Target, the Burkholderiales [NiFe]-hydrogenase assembly chaperone HybE (possibly one domain of it): MKPLLEPRVQALVAYFERVQAERMQGIPLLNAALRVEAIGFEWSTTEGDDPVAEGVLITPWFMSLVRLPALALPHHGRVGRSFVRDFGSERFDFIGAHDPAIGYHETCALFSPMGEFATQALARETARQGLALTRPAPQGTPPPVPSRRAFFLGGRA

Starting 64-residue minibinder: QEIEEKDRKERYKKEVEEMIKKYGGNEEVKKTLKKFLELLEEFDDQIIDALMRLAESYVKKVEQ

Predicted complex (target, then binder):
Amino acid sequence: MKPLLEPRVQALVAYFERVQAERMQGIPLLNAALRVEAIGFEWSTTEGDDPVAEGVLITPWFMSLVRLPALALPHHGRVGRSFVRDFGSERFDFIGAHDPAIGYHETCALFSPMGEFATQALARETARQGLALTRPAPQGTPPPVPSRRAFFLGGRA
Amino acid sequence: QEIEEKDRKERYKKEVEEMIKKYGGNEEVKKTLKKFLELLEEFDDQIIDALMRLAESYVKKVEQ
């Protein structure tokens, strides 16, 4: 039975909207031009793994790659731990995280803070460009290995 | 593992406490840094790394 992508992604967005609204008040350097937004989430079919949604999360204080399992699992042993994961055709260091509403999920920070993005549209463009680098053309070409420096610096090196 | 995350959280808390000692003469700065400290205590995951980067960026602006 296929899990529905939209409810999982909506739960992720709602969680961070609550964090922003309830816990980040008074914290400087949140980018007021930005809002929480999920970019380009889709199911991964990585070999040997349970279904995981992969995408980018934009917030006023960070942008991250996110691996969001289909099930809201409690993974207390993995929270705070770092490990290498596939994300599309690339590999990154992810950190485990958990919230009761969305369950266990994993993130890889791309930007923190978000001061270089003057508009939501610019943040979206960066997120889409980053995702495109992880999602190769459907030609059976071996996955490319992008420069982590270029990716983390917003695509320019 | 879980031990590394606890050590990282405790290190970050100490770093923010040192920032409070250095820059806390300004009451607004002190209040802001205490808020960072509260948030570091409340979260357990990658958010504490993002919070530390915000706090570091903040004190750099304070020094300017």
């Amino acid at each position: 039975m296929k899990p529905l992508l939209e409810p999982r992604v909506q739960a992720l967005v709602a969680y961070f909207e609550r964090v922003q609204a309830e816990r980040m008040q008074g914290i400087p350097l949140l980018n007021a031009a930005l809002r929480v937004e999920a970019i380009g989430f889709e199911w991964s079919t990585t070999e040997g793994d349970d279904p995981v949604a992969e995408g980018v999360l934009i917030t006023p204080w960070f942008m991250s790659l996110v691996r969001l399992p289909a099930l809201a699992l409690p993974h207390h042993g993995r929270v705070g731990r770092s490990f290498v994961r596939d994300f599309g055709s690339e590999r990154f260091d992810f950190i485990g995280a958990h919230d009761p509403a969305i369950g266990y999920h994993e993130t890889c920070a791309l930007f923190s803070p978000m001061g270089e993005f003057a508009t939501q549209a610019l943040a979206r463009e960066t997120a889409r460009q980053g995702l495109a680098l992880t999602r190769p053309a459907p030609q059976g070409t071996p996955p490319p290995v992008p420069s982590r420096r270029a990716f983390f610096l917003g695509g320019r090196a | 593992q879980e031990i590394e995350e606890k050590d990282r959280k405790e290190r970050y808390k100490k770093e923010v406490e040192e920032m409070i000692k250095k820059y806390g003469g300004n009451e607004e700065v002190k209040k802001t840094l205490k808020k960072f400290l509260e948030l570091l205590e409340e979260f357990d995951d990658q958010i504490i790394d993002a919070l530390m980067r915000l706090a570091e960026s903040y004190v750099k602006k304070v020094e300017q």

The target site included a largely hydrophobic stretch from M24 to L30, with R23 just before it, together with W61, F62, S112, P113 and strand residues G80, R81, I95, A97 and T107. The binder met it mainly through helices 2 and 3. All structures and binding outcomes here were predicted, not measured. Each candidate carried swaps in the baseline, the best binder up to that point.

## Candidate 1: L39Y+R53F

Binder L39 rested against target R23 and I27, and binder R53 against target S112. The pair was predicted to destabilize the complex severely and was dropped. No reliable pose emerged; either aromatic ring may have been a poor fit.

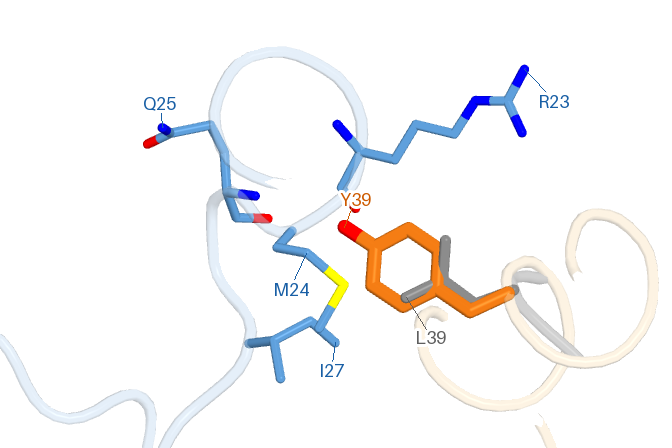
L39Y, overlaid on the baseline pose near target R23 and I27, with the old side chain gray, the new one orange and target residues blue. Only one of the repeated predictions is pictured each time, with dashes for its possible hydrogen bonds; the text follows the consensus of the predictions, so the two can differ.

## Candidate 2: E2L+F36L

Binder E2 grazed target G77 and R81, while F36 lay on target I27 and P28. The modelled interface deteriorated, so the baseline stayed. The binder could not be placed with confidence. Losing the ring's broad hydrophobic surface was a plausible cause, though untested alone.

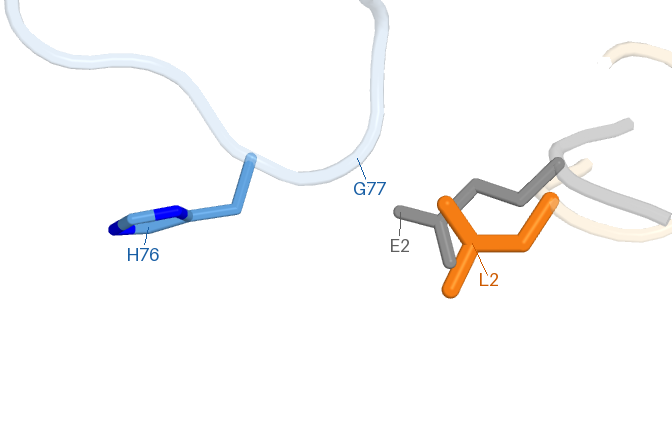
E2L near target H76 and G77.

## Candidate 3: Q1R+F43L

Binder Q1 touched target R81, and F43 touched target V19 and R23. Predicted stability was about the same, and neither swap was kept. R1 found no lasting partner, and L43 retained only R23. Binder D44 gained a hydrogen bond to target Y15 but approached the like-charged target D99, so gains and losses may have cancelled.

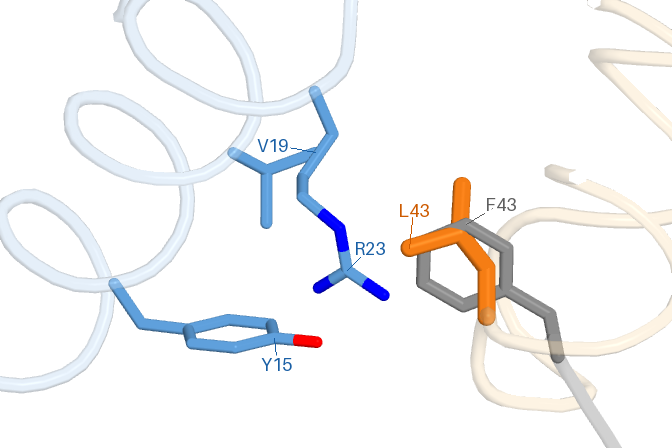
F43L beside target Y15, V19 and R23.

## Candidate 4: Q46N+S57A

In helix 3, Q46 leaned on target T107 and S57 brushed target L29 and P113. The modelled interface improved, making this the baseline. N46 hydrogen-bonded to T107, and A57 settled against P113. The shorter amide may have aligned better with threonine, and alanine suits both a helix and a nonpolar neighbour; either could have helped.

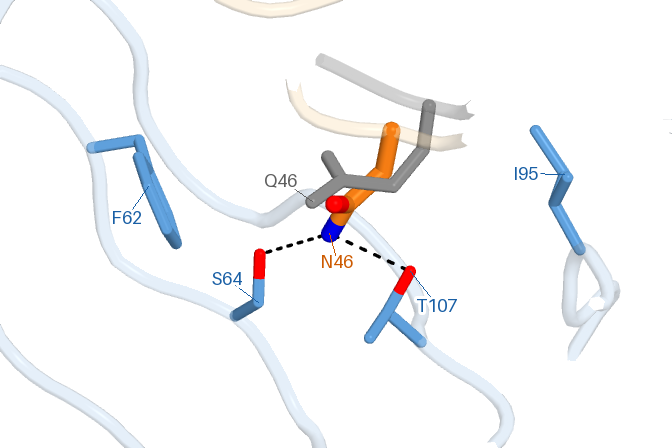
Q46N with target I95 and T107.

## Candidate 5: K35R+I47M

Binder K35 lay along target G26 and I27, hydrogen-bonding to the target's Q25 backbone; I47 touched target F16. These swaps were predicted to stabilize the complex, and both were carried forward. R35 kept the lysine's contacts and also bonded to the target's R23 backbone, while M47 packed against target W61. Arginine's extra donors and methionine's flexible reach were both plausible contributors.

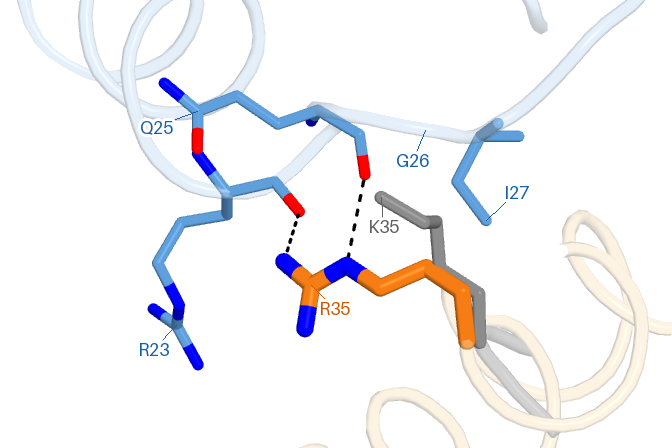
R35 replacing K35 alongside target R23, Q25, G26 and I27.

## Candidate 6: R53N

Binder R53 touched target S112 without hydrogen-bonding to it. With this single swap the modelled interface improved, and the baseline advanced. N53 bonded to both the backbone and side chain of S112. A short amide that can donate and accept apparently matched this serine better than a long cation.

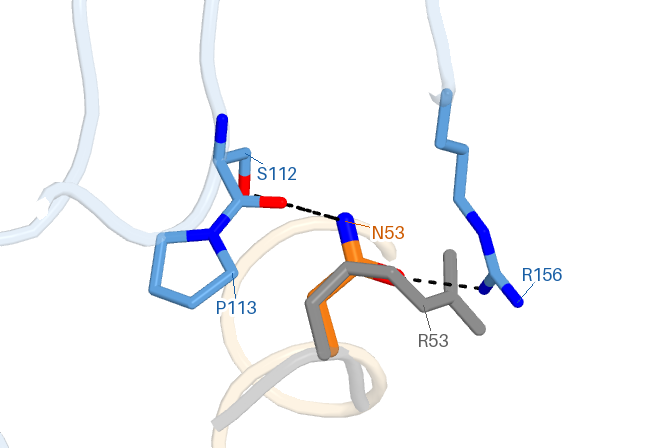
R53N next to target S112 and P113.

## Candidate 7: A50P

Binder A50 made only glancing contact with target W61 and S112. Proline was predicted to destabilize the complex and was not adopted. P50 reached target F62, but binder R8 lost its hydrogen bond to the target's G80 backbone, and binder D45 shifted from target A97 to G80. Proline may have strained helix 3.

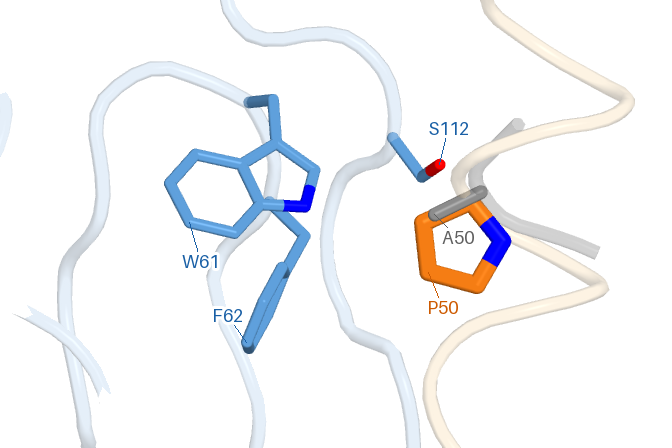
A50P facing target W61, F62 and S112.

## Candidate 8: R35E+A50Q

Binder R35 bonded to the target backbone at R23 and Q25, while A50 skimmed target W61 and S112. The modelled interface deteriorated sharply; both swaps were discarded. Q50 hydrogen-bonded to W61 and touched target F62, but E35 scarcely met the target, and binder R8 again released target G80. Glutamate cannot donate to backbone carbonyls, which made R35E the likelier cause.

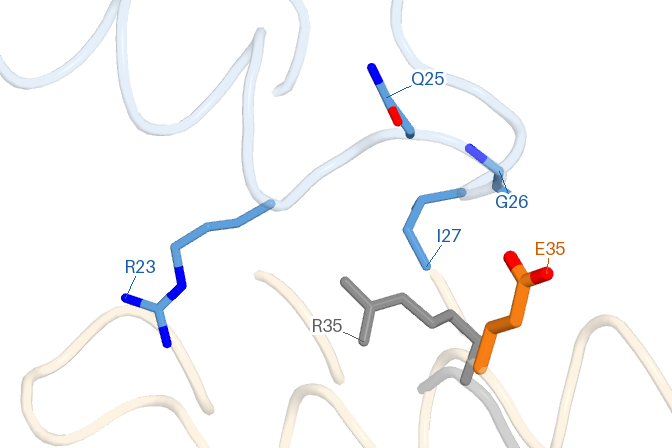
R35E beside target R23, Q25, G26 and I27.

## Candidate 9: A50P+L51I

Binder A50 sat at the fringe of target W61 and S112, and L51 rested on target M24. Predicted stability hardly changed, and the baseline stood. P50 again met target F62, I51 lost steady contact, and binder L39 left target R23. The contacts did not explain why proline was tolerated in this pairing.

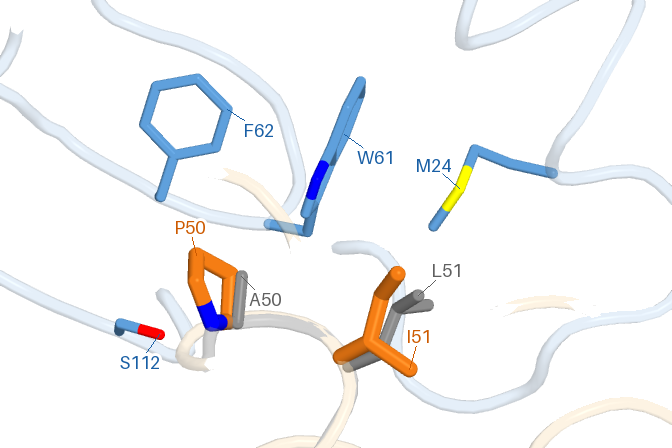
A50P+L51I near target M24, W61 and F62.

## Candidate 10: E5M+L54K

Binder E5 touched target G80, and L54 nestled among target L29, W61 and P113. A large destabilization of the complex was predicted, and the pair was set aside. No dependable pose was found. Placing a charge in that hydrophobic cluster was the probable cost, although E5M was not tested separately.

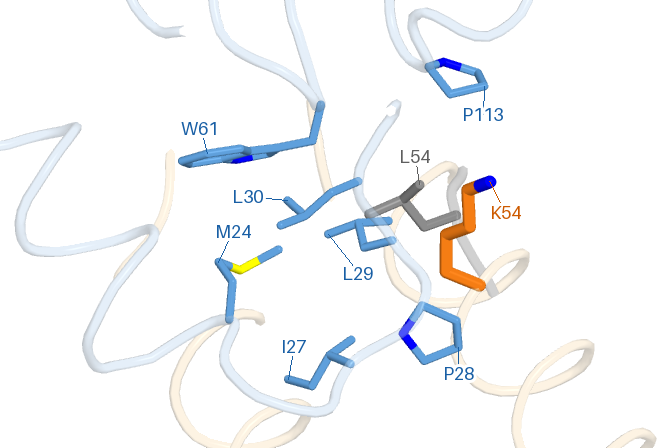
L54K among target L29, W61 and P113.

## Candidate 11: N53S+Y58M

Binder N53 hydrogen-bonded to target S112, and Y58 covered target P28. The modelled interface deteriorated greatly, leaving the baseline in place. The binder's position became uncertain. Serine may have been too short to keep the bonds, and methionine lacked a flat ring to lay against proline.

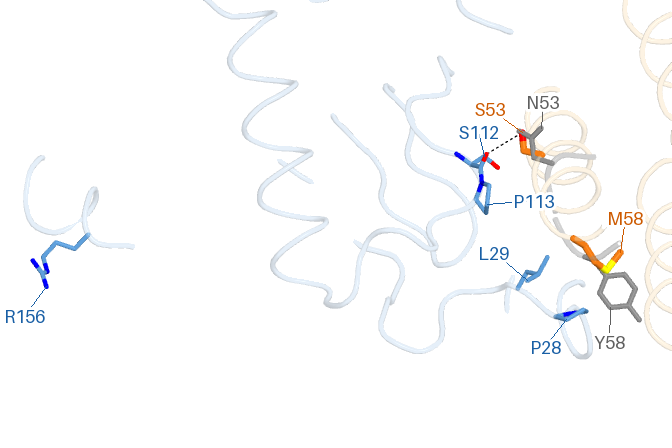
N53S+Y58M with target P28, L29 and S112.

## Candidate 12: D44V+N46Y

Binder D44 grazed target V79 and G80; N46 touched target I95 and bonded to target T107. The swaps were predicted to destabilize the complex and were not retained. V44 remained peripheral. Y46 spread across target F16, F62, I95, A97 and T107 but lost the hydrogen bond, suggesting that added bulk could not replace a well-placed polar group.

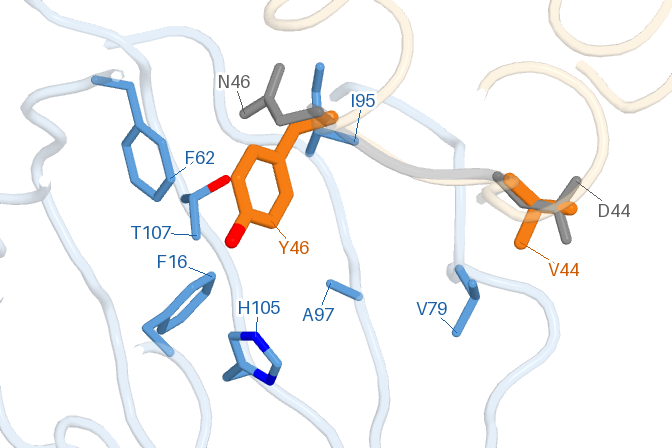
D44V+N46Y with target F62, V79, I95 and T107.

## Candidate 13: D45P

Binder D45, in the loop before helix 3, lay against target A97. Here the modelled interface deteriorated, and aspartate stayed. P45 contacted target V79 and G80 instead, while binder R8 lost its bond to G80. The rigid ring may have forced a less favorable loop shape.

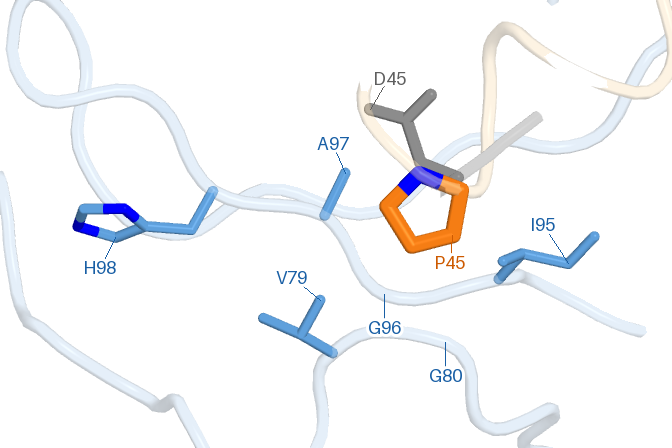
D45P near target V79, G80 and A97.

## Candidate 14: E42Q+E56D

Binder E42 formed a salt bridge with target R23, whereas E56 had no consistent partner. The modelled interface held level, so neither swap was taken up. Q42 kept a hydrogen bond to R23, and binder D56 and E15 formed salt bridges with target R156, perhaps offsetting the lost charge pair.

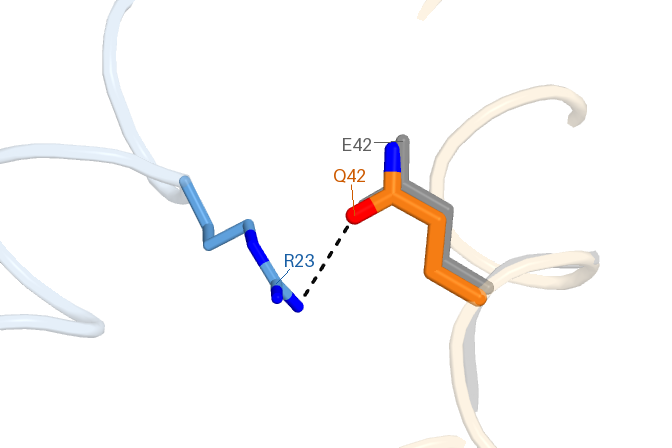
E42Q opposite target R23.

## Candidate 15: N46D

Binder N46 packed against target I95 and hydrogen-bonded to target T107. Aspartate made no appreciable difference to predicted stability, and asparagine remained. D46 preserved both interactions, suggesting that size and hydrogen bonding mattered more here than charge.

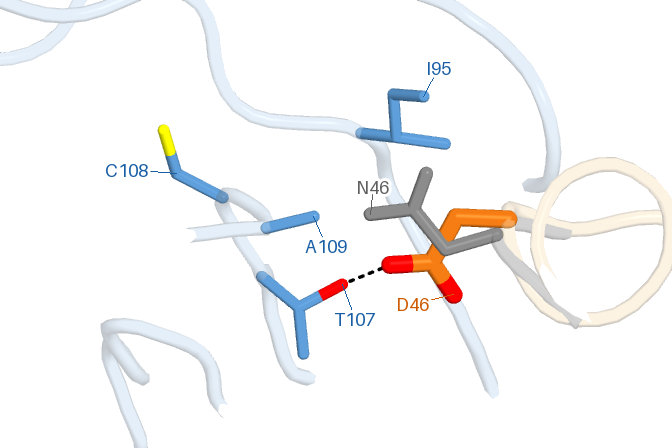
N46D beside target I95 and T107.

## Candidate 16: E5A+I48V

Binder E5 rested on target G80, while I48 had no steady contact with the target. The pair was predicted to stabilize the complex and became the baseline. A5 formed a backbone-to-backbone hydrogen bond with G80, and binder E4 met target R81. Alanine may have allowed a closer approach, though V48, still without a target partner, could have acted through the fold. Binder R8's bond to G80 vanished here too, so its loss alone was unlikely to explain earlier setbacks.

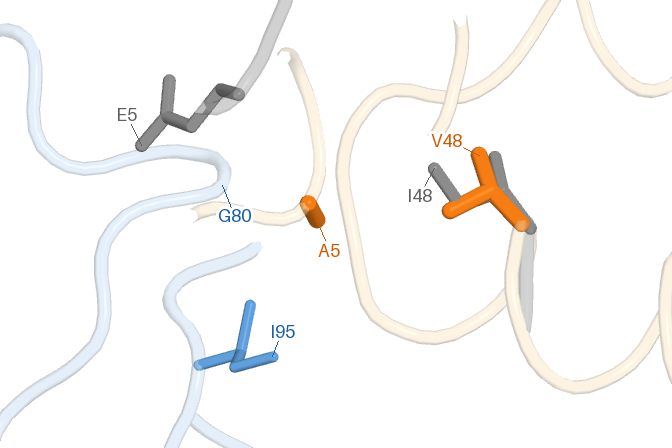
E5A+I48V near target G80 and I95, with the previous binder overlaid on the new pose.

## Final design and target preferences

Candidate 16 was the best overall, carrying E5A+K35R+Q46N+I47M+I48V+R53N+S57A. Its modelled interface was confidently placed and greatly improved over the start.

Final sequence: QEIEAKDRKERYKKEVEEMIKKYGGNEEVKKTLKRFLELLEEFDDNMVDALMNLAEAYVKKVEQ

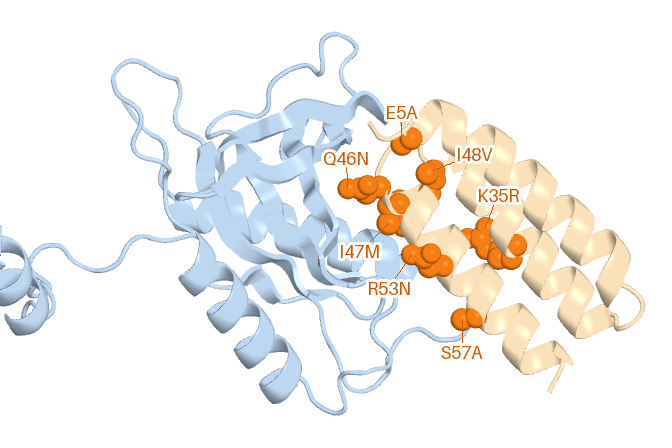
The final complex, with the target pale blue, the binder pale orange and side chains changed from the start as orange spheres.

The predictions favored a hydrophobic centre: binder F36 and Y58 on target P28, L39 along target R23, M24 and I27, and M47 and L54 against target W61. Around it, they favored well-fitted polar groups: arginine at binder 35 for the target's R23 and Q25 backbone, asparagine or aspartate at 46 for target T107, and asparagine at 53 for target S112. Alanine at binder 5 and 57 accompanied gains near target G80 and P113. Only R53N improved the model in isolation, so the other gains belonged to pairs.

The predictions disfavored proline at binder 45 and, on its own, at 50. Paired swaps also cautioned against an acid at 35, lysine at 54, aromatics at 39, 46 or 53, serine at 53, and removing the rings at 36 or 58.